The target is a bacterial NADH-dependent flavin oxidoreductase.

Target sequence: MFDSYTLPSGVTLKNRLILAPMTNFLSEEDGRVSEKELTYYKRRSRGTGAVITACANVNTQGKGFDGEIGVDRDELIPGLKRLAEVIHEEGAKAILQIYHGGRMSPPHLLPDETPVSASAVPSEREGAATPREMTAEEVSQTVEDFKQATRRAIEAGFDGVELHGANTYLLQQFFSPHSNRRSDKWGGDVWQRMTFPLEVTEAVKQAVREYARAPFITGYRFSPEEPHTPGITLEDTMKLVSELTEKGLDYLHISLRDFHQSSIREEGNGSSVIRQIRDQIGADLPLVGVGEIRTKEDAEKALETVPLLALGRELLIDPDWAVKVEKGQEDHIVTEMDMEAQEELVIPEPMWSKIMSVPGWIPRKV

Starting minibinder sequence: MDFEELIELLENSDPETARKVLAYFTVISGNEEIKKLAERFGVDEEDYRRAEEIASYAEDGDLALAVELQEEAQRYLEERRR

This is the structural model for those sequences.
Amino acid sequence: MFDSYTLPSGVTLKNRLILAPMTNFLSEEDGRVSEKELTYYKRRSRGTGAVITACANVNTQGKGFDGEIGVDRDELIPGLKRLAEVIHEEGAKAILQIYHGGRMSPPHLLPDETPVSASAVPSEREGAATPREMTAEEVSQTVEDFKQATRRAIEAGFDGVELHGANTYLLQQFFSPHSNRRSDKWGGDVWQRMTFPLEVTEAVKQAVREYARAPFITGYRFSPEEPHTPGITLEDTMKLVSELTEKGLDYLHISLRDFHQSSIREEGNGSSVIRQIRDQIGADLPLVGVGEIRTKEDAEKALETVPLLALGRELLIDPDWAVKVEKGQEDHIVTEMDMEAQEELVIPEPMWSKIMSVPGWIPRKV
Amino acid sequence: MDFEELIELLENSDPETARKVLAYFTVISGNEEIKKLAERFGVDEEDYRRAEEIASYAEDGDLALAVELQEEAQRYLEERRR
């Protein structure tokens, strides 16, 4: 768990543990990193080998949440630099997750109140806005926006970027046969639906070649399946991850609700989804796992399957989790949030109230 | 919203709405107490299947989508009280 790990790029993580990307609502309205956000990340950067930030929008059309980090313009670099610095002060590598919200972007956050996507297909949420289909010029400009976001992350002193190809956002929207109904080179069969994800990946790698002066981490996060028909199948995902292994990435990151979950489409005797993906990508490309890791034992078991482990909600409950395990103090780990500990946990408003608004999302100590 | 508030809202809604909302909260939270409450209200496999289709957008670590789905569910319950 606490042995060092060297990524394909040559960057060494001090251990196997990662703070998972989690939206926190703490950024300024205009996408600047806030003082509250700096304190939140400083509190959670202790003892892990890396921190992956909440998603940062690569352009204004891609803004998905109030209070999210922007990376769409150069004036944001000074705040991003401060964010990387507070993470580094606590001894972790800093990874900026970069993304575009696509059809999931709320209309009120957008200049013309109309989201964009691969095609004019709304999500299945009640009342979802129908997005506009992106033109070929808009697709090409968005590829460039991911490149420039990567340049800005490099200039800000981040150690890497993670492409957010998961959780139904734009990269996934192009890969999904549910949201991608295009008839040009970016749509069609599974191979054609990969075109945008792979172009973005290549543009990010190009930014690293052009601007990075030291080894720089590149990762890709994906969701393994969609429940829709049509939708992303595990067979589709196997093809995507195989193509991504050829792109010189440092890691893949599977987005899971539960680390041990089985396929939602194919029930039976098969391995968990994460084991099937691990077997597909092989030993030379690290896989980051996630989902419902609470205890030292949970983490030890997960690390039998994957070399790197992200922790999400547990690091909201116990930000000292990694330090406690390293010191042999795992009997002091807290797995239920102390409702009196907001200030000690450094979970500022509005994040605290938003967590508490979702029944059962965070386990609570009464 | 706490558990007691949720139960009051559910009991003052029509049964179909209550099942839909409980299926959502079960899926987005993974919480065993919410799941037991869902069983009490008669949430079935079809209810869970529909919730999965919608809540697949609120995977682990995506608090923002979980909040948006919660706010939508609460509005839906309140509209159905009338």
């Amino acid at each position: 768990m606490f042995d060092s790990y060297t990524l394909p790029s040559g960057v060494t993580l001090k251990n196997r543990l990662i703070l998972a990307p989690m939206t926190n609502f703490l950024s300024e309205e205009d996408g600047r990193v806030s003082e509250k956000e700096l304190t939140y990340y400083k509190r959670r950067s202790r003892g892990t080998g890396a921190v992956i930030t909440a998603c940062a929008n690569v352009n204004t059309q891609g803004k998905g949440f109030d209070g999210e980090i922007g990376v769409d313009r150069d004036e944001l670099i000074p705040g991003l630099k401060r964010l990387a610095e507070v993470i580094h002060e606590e001894g972790a590598k800093a990874i900026l997750q970069i993304y575009h919200g696509g059809r999931m972007s709320p209309p009120h956050l957008l200049p013309d109140e109309t989201p964009v996507s691969a095609s004019a297909v709304p999500s299945e949420r009640e009342g979802a806005a129908t997005p506009r289909e992106m033109t070929a010029e808009e697709v090409s400009q968005t590829v460039e926006d991911f490149k420039q976001a990567t340049r800005r992350a490099i200039e800000a002193g981040f150690d890497g970027v993670e492409l957010h190809g998961a959780n139904t956002y734009l990269l996934q929207q192009f890969f999904s046969p549910h949201s991608n109904r295009r008839s040009d080179k970016w749509g069609g069969d599974v191979w054609q639906r990969m075109t945008f994800p792979l172009e973005v990946t290549e543009a990010v790698k190009q930014a690293v070649r052009e601007y990075a002066r030291a080894p720089f981490i590149t990762g890709y996060r994906f969701s393994p399946e969609e429940p829709h028909t049509p939708g992303i199948t595990l067979e589709d995902t196997m093809k995507l991850v195989s193509e991504l292994t050829e792109k010189g990435l440092d890691y893949l990151h599977i987005s899971l609700r539960d680390f041990h979950q089985s396929s939602i489409r194919e029930e039976g005797n098969g391995s968990s989804v994460i084991r099937q993906i691990r077997d597909q990508i092989g030993a030379d490309l690290p896989l980051v796992g996630v989902g419902e890791i609470r205890t030292k034992e949970d983490a030890e078991k997960a690390l039998e399957t994957v070399p790197l482990l992200a922790l999400g909600r547990e690091l909201l409950i116990d930000p000292d989790w990694a330090v406690k395990v390293e010191k042999g103090q795992e009997d002091h780990i807290v797995t239920e949030m102390d409702m009196e500990a907001q200030e000690e946990l450094v979970i500022p408003e509005p994040m605290w109230s938003k967590i508490m608004s979702v029944p059962g999302w965070i386990p609570r100590k009464v | 919203m706490d558990f007691e508030e949720l139960i009051e809202l559910l009991e003052n809604s029509d049964p179909e709405t209550a099942r839909k909302v409980l299926a959502y909260f079960t899926v987005i939270s993974g919480n065993e107490e919410i799941k037991k409450l869902a069983e009490r209200f008669g949430v079935d496999e079809e209810d869970y299947r529909r919730a999965e289709e919608i809540a697949s957008y609120a995977e682990d670590g995506d608090l923002a989508l979980a909040v948006e789905l919660q706010e939508e569910a609460q509005r839906y319950l309140e509209e159905r009280r009338r």

Every structure and binding outcome here comes from prediction, with nothing measured experimentally.

The first variant is Glu59→Asp, in a binder loop where the glutamate hydrogen-bonds to target Ser255. By the model, it is more likely to bind than the start, and it becomes the incumbent, the design on which further replacements are made. Asp59 rests against target Ser255 and forms a salt bridge with Arg221, suggesting that the shorter side chain places its charge better.

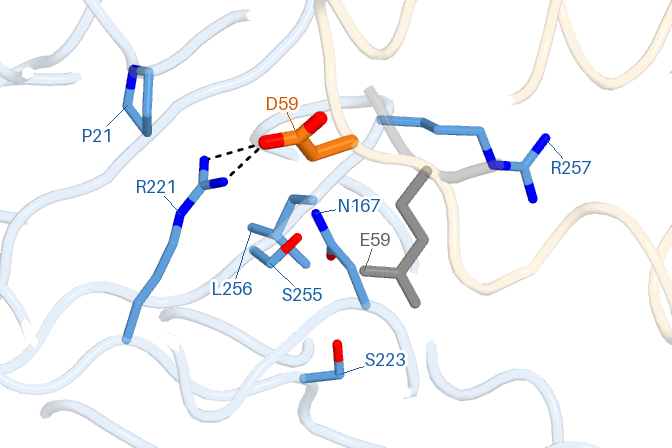
Glu59→Asp near target Arg221 and Ser255, with the old side chain gray, the new one orange and target residues blue. The close-ups each come from a single predicted structure, whose polar contacts are dashed; the text goes by what most predictions agree on, which may be fewer bonds.

Gly30→Arg + Glu52→Val changes a loop glycine that grazes target Glu292 and a helical glutamate paired with target Arg257. Binding is predicted to be less likely, so the incumbent stays. Arg30 pairs with target Asp258 but sits near the positive Arg257, while Val52 makes no lasting contact. Either repulsion or the lost salt bridge could be responsible.

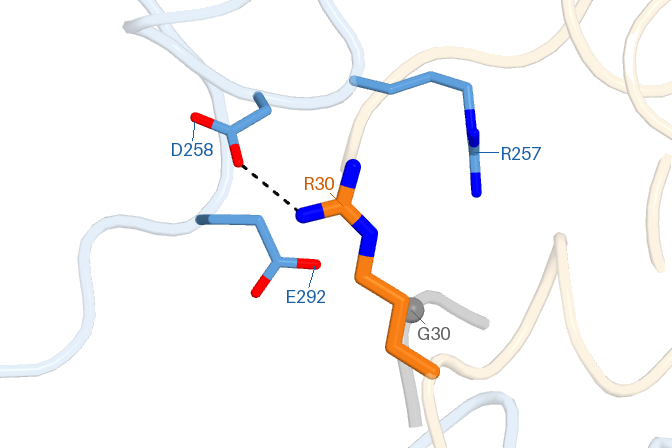
Gly30→Arg beside target Arg257, Asp258 and Glu292.

Next comes Gly30→Asn + Asp60→Glu + Gly61→Ala. Both loop glycines hardly meet the target, whereas Asp60 bridges to its Arg294 and Arg313. The model finds this variant more likely to bind, and all three replacements are kept. Glu60 retains those bridges and lies against target Arg257 and Arg313, Ala61 meets target Gly312, and Asn30 remains peripheral. A snugger loop may explain the gain, though no replacement is tested alone.

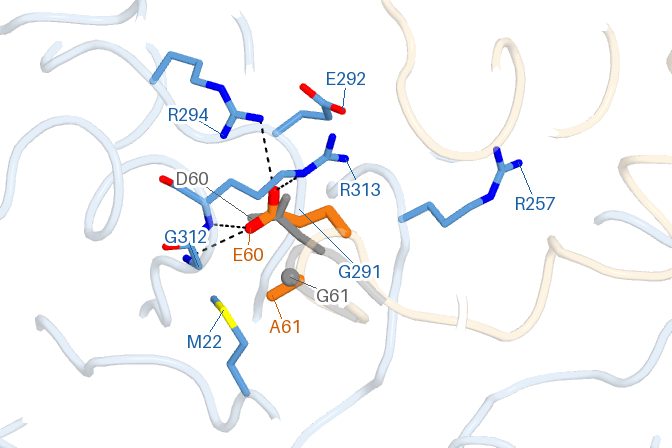
Asp60→Glu + Gly61→Ala among target Arg257, Arg294, Gly312 and Arg313.

Val27→Ile enlarges a second-helix residue whose backbone hydrogen-bonds to target Arg257. The variant is about as likely to bind, by the model, and Val27 stays. Isoleucine leans on the same arginine, its extra carbon apparently adding little.

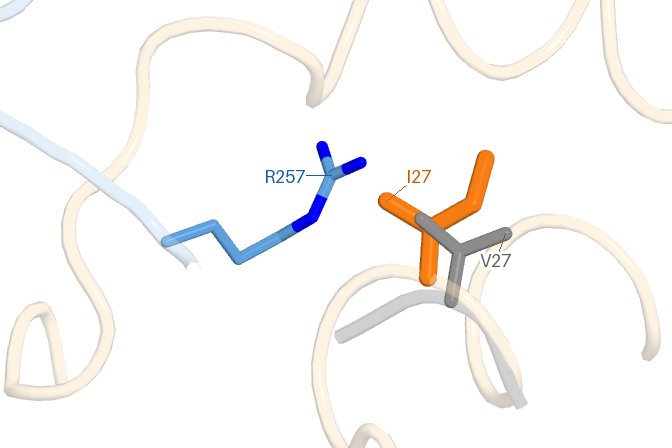
Val27→Ile beside target Arg257.

In Asn31→Val + Glu52→Tyr + Ser56→Glu, the outgoing residues respectively hydrogen-bond to the target's Gly360 backbone, pair with its Arg257 and touch its Ile264. This combination is computed to be less likely to bind and is dropped. Glu56 gains a salt bridge to target Arg103, but Val31 loses the hydrogen bond and Tyr52 trades a salt bridge for a hydrogen bond. Those losses may outweigh the gain.

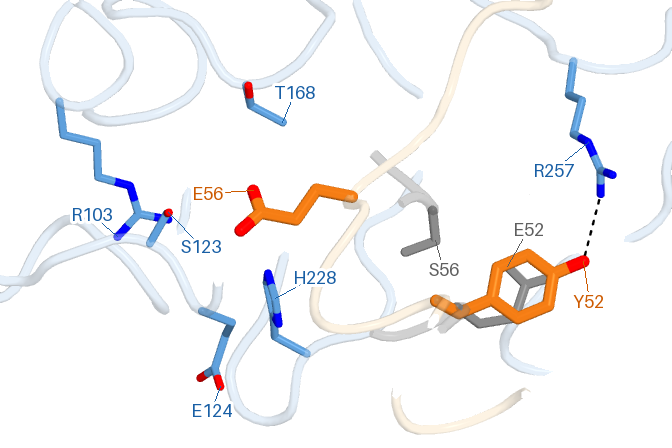
Glu52→Tyr + Ser56→Glu near target Arg103, His228 and Arg257, with the old binder overlaid on the new pose.

Leu63→Met alters a fifth-helix residue nestled among target Phe25, Met351, Ile355 and Trp361. The model rates it far less likely to bind, so leucine stays. Methionine touches the same residues, which leaves the size of the drop unexplained. Perhaps this hydrophobic pocket prefers a branched, less flexible side chain.

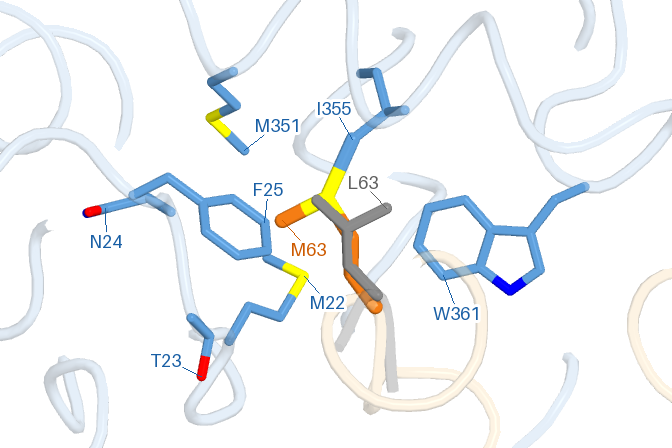
Leu63→Met among target Phe25, Met351, Ile355 and Trp361.

The binder's own Phe25, in its second helix, lies against target Val358 and Pro359. With Phe25→Val, predicted binding becomes far less likely, and the incumbent stands. Valine reaches the proline but no longer Val358, so it is probably too small to cover this nonpolar patch.

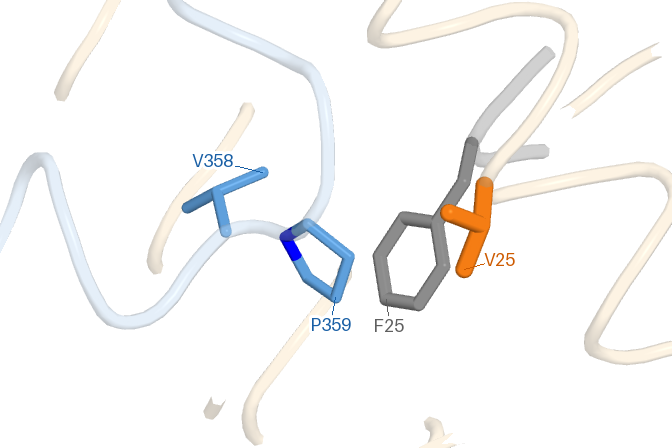
Binder Phe25→Val beside target Val358 and Pro359.

Ile28→Val + Glu52→Phe + Ser56→Gly replaces residues that contact target Arg313 through the backbone, Arg257 through a salt bridge and Ile264 through packing, respectively. The result is more likely to bind, by the model, and becomes the incumbent. Val28 keeps the backbone bond, Phe52 lies against target Pro227 and Arg257, and Gly56 makes little contact. Binder Thr26 and Asn30 now hydrogen-bond to that arginine, which, together with the aromatic packing, may more than repay the lost bridge.

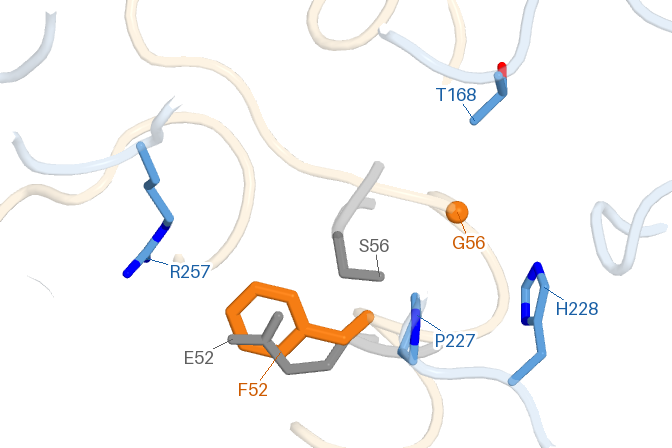
Glu52→Phe + Ser56→Gly near target Pro227, His228 and Arg257, with the old binder overlaid on the new pose.

Ser29→Ala + Leu63→Glu + Val67→Ile involves a serine contacting target Arg313 and Gly360, the pocket leucine, and a valine against target Phe25 and Lys354. The model judges binding far less likely, and the variant is discarded. It cannot be placed reliably on the target, so its contacts are unknown. Putting a charge into the hydrophobic pocket is a plausible cause.

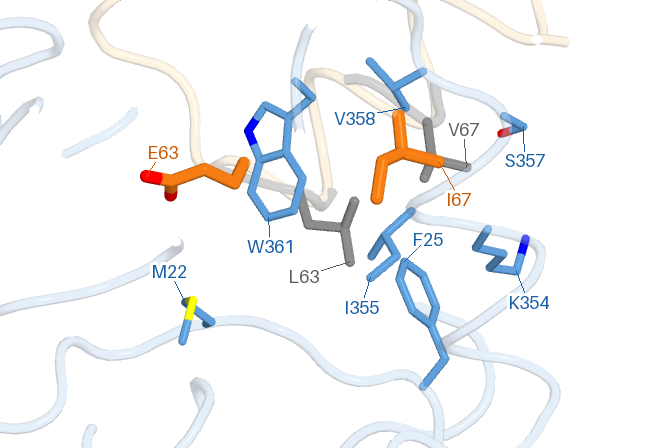
Leu63→Glu + Val67→Ile with target Phe25, Lys354, Ile355 and Trp361.

Tyr57→Phe + Ala61→Gly trims two loop residues. The tyrosine touches target Pro224 and Glu225 and hydrogen-bonds to Gln261, while the alanine now only brushes the target. This pair is less likely to bind in the prediction and is set aside. Phe57 settles on target Thr168, and Gly61 makes a backbone bond with target Thr23. Losing the hydroxyl or loosening the loop could account for the decline.

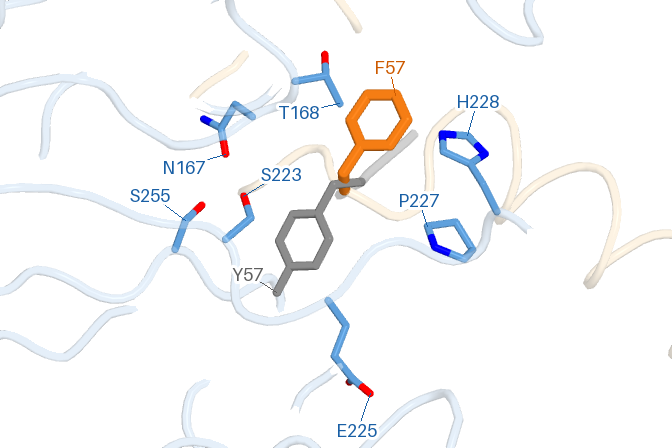
Tyr57→Phe near target Thr168, Glu225 and His228.

In Met1→Leu + Glu53→Ser + Glu72→Asp, the original residues respectively contact target Met356 and Pro359, rest on target Pro227, and sit near the like-charged target Glu126. Modelled binding is far less likely, and none is kept. Ser53 hydrogen-bonds to target Glu124 and Asp72 pairs with target Arg125, but the Pro227 packing and the backbone bond to Met356 disappear. The new polar contacts seem a poor exchange.

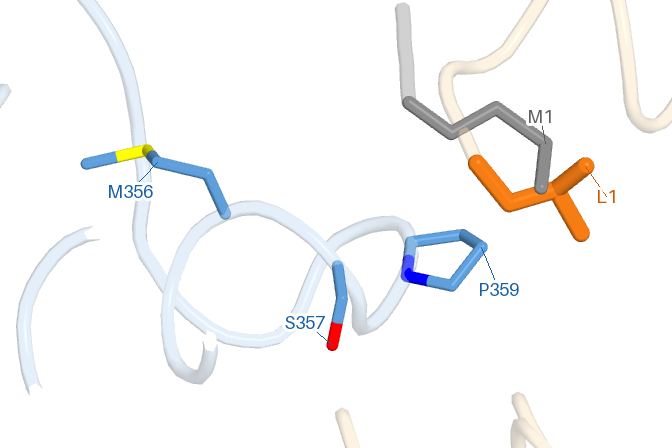
Met1→Leu beside target Met356, Ser357 and Pro359.

Lys20→Tyr changes a second-helix lysine that forms a salt bridge with target Glu126. By the model, the variant is less likely to bind, so lysine remains. Tyrosine scarcely reaches the glutamate, and binder Tyr76 also loses its hydrogen bond there. A positive charge probably suits this acidic neighbor better.

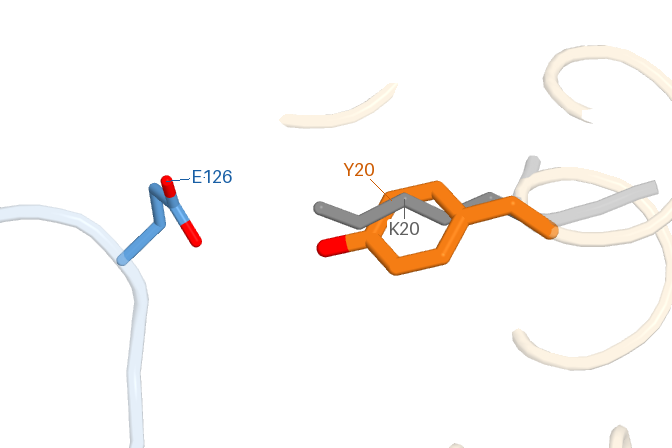
Lys20→Tyr beside target Glu126.

Ser29→Thr + Tyr76→Leu replaces the second-helix serine at target Arg313 and Gly360, and the fifth-helix tyrosine bonded to target Glu126. The model considers this variant more likely to bind, making it the incumbent. Thr29 keeps the serine's contacts and adds target Trp361, while Leu76 has no stable partner. Threonine's methyl group may be the benefit, although leucine could also help by favoring a helix.

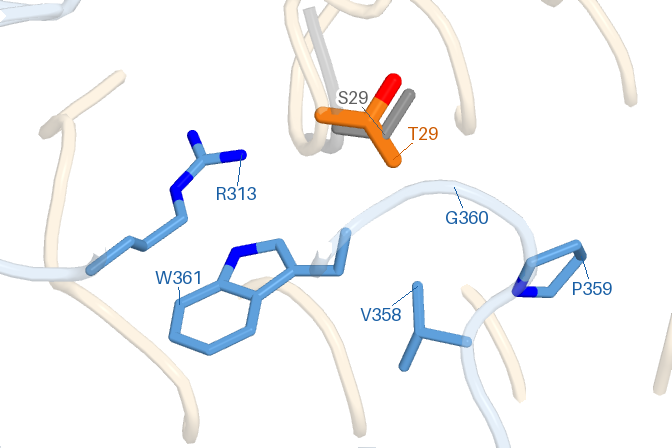
Ser29→Thr near target Arg313, Gly360 and Trp361.

Asn30→Gly restores the starting residue where asparagine now hydrogen-bonds to target Arg257 and Glu292. Binding comes out less likely in the model, and Asn30 is retained. Glycine only skims the arginine, and binder Thr26 and Phe52 lose their hold on it too. The asparagine therefore appears to help organize this cluster.

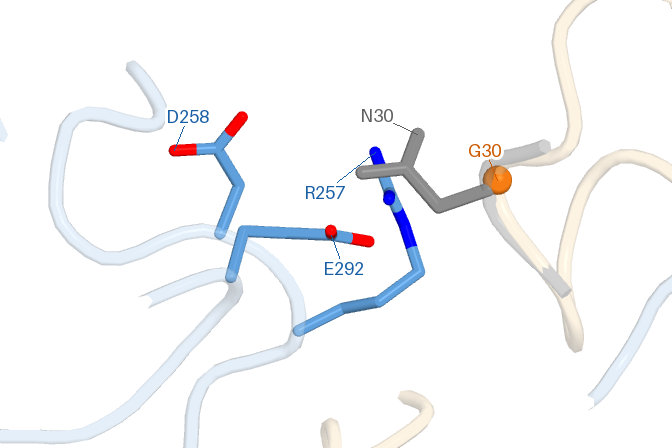
Asn30→Gly beside target Arg257, Asp258 and Glu292.

Thr29→Ser + Asp59→Glu + Glu68→Gln alters the threonine against target Trp361 and the acids paired with target Arg221 and Arg125. The variant is predicted to be less likely to bind and is not adopted. Glu59 still bridges to Arg221, but Ser29 loses the tryptophan and neutral Gln68 gives up its salt bridge. Either loss could matter, as could the longer acid, which fared less well earlier.

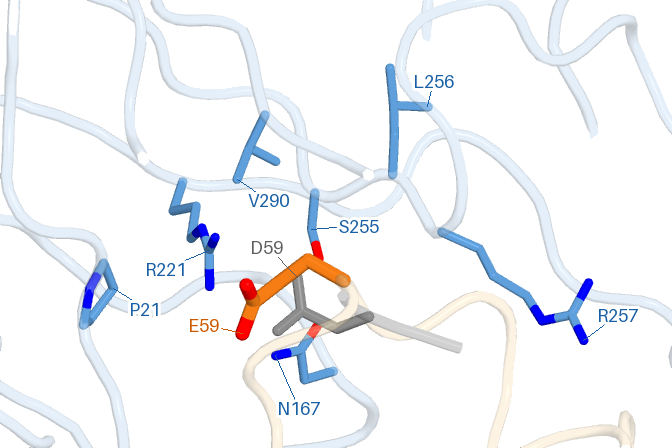
Asp59→Glu near target Arg221 and Ser255.

Phe25→Ile + Asp59→Leu + Leu63→Asp changes the binder's ring on target Pro359, its acid at target Arg221 and its pocket leucine. By the model, binding is far less likely, and the incumbent holds. The binder shifts: Ile25 still meets Pro359, Leu59 moves to target Arg257, and Asp63 contacts target Met22, Thr23 and Trp361. Exchanging charged and nonpolar side chains probably mismatches both the arginine and the pocket.

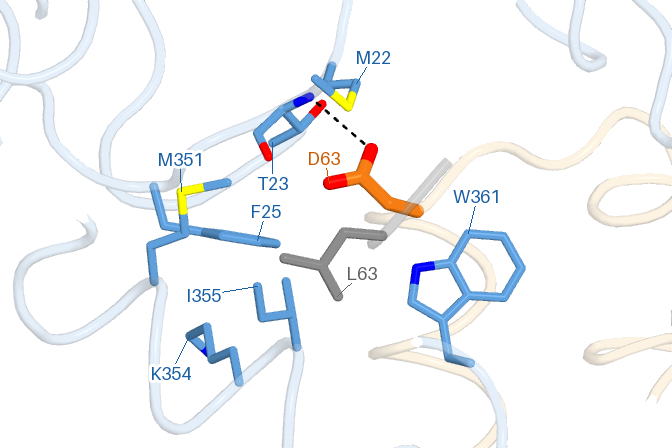
Leu63→Asp with target Met22, Thr23, Phe25 and Trp361.

The best design overall carries Ile28→Val + Ser29→Thr + Gly30→Asn + Glu52→Phe + Ser56→Gly + Glu59→Asp + Asp60→Glu + Gly61→Ala + Tyr76→Leu. The model finds it far more likely to bind than the start and predicts its interface with confidence.

Final sequence: MDFEELIELLENSDPETARKVLAYFTVVTNNEEIKKLAERFGVDEEDYRRAFEIAGYADEADLALAVELQEEAQRLLEERRR

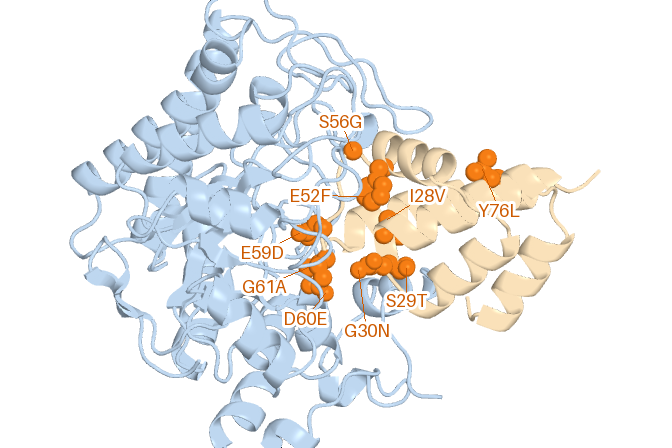
The final complex, with the target pale blue, the binder pale orange and side chains that differ from the start as orange spheres.

Against this target, the predictions favor an acidic binder loop flanked by well-fitted nonpolar contacts. In the loop, a short acid at position 59 pairs with target Arg221, and Glu60 engages target Arg294 and Arg313. The clearest nonpolar preferences are leucine at 63, in the pocket of target Phe25, Met351, Ile355 and Trp361, and a large aromatic residue at binder position 25, against target Pro359.

Around target Arg257, the predictions favor a hydrogen-bonding asparagine at 30. Binder Phe52 beside that arginine and Thr29 against target Trp361 also appear suitable, though each arrives with other replacements. Complementary charges look worth keeping at binder Lys20 and, less certainly, Glu68, which face target Glu126 and Arg125.

The predictions argue against shrinking binder Phe25, returning position 30 to glycine, or replacing Leu63, even with methionine. Variants that put an acid at 63 or remove the one at 59 also fare very poorly, although that evidence comes only from combined replacements.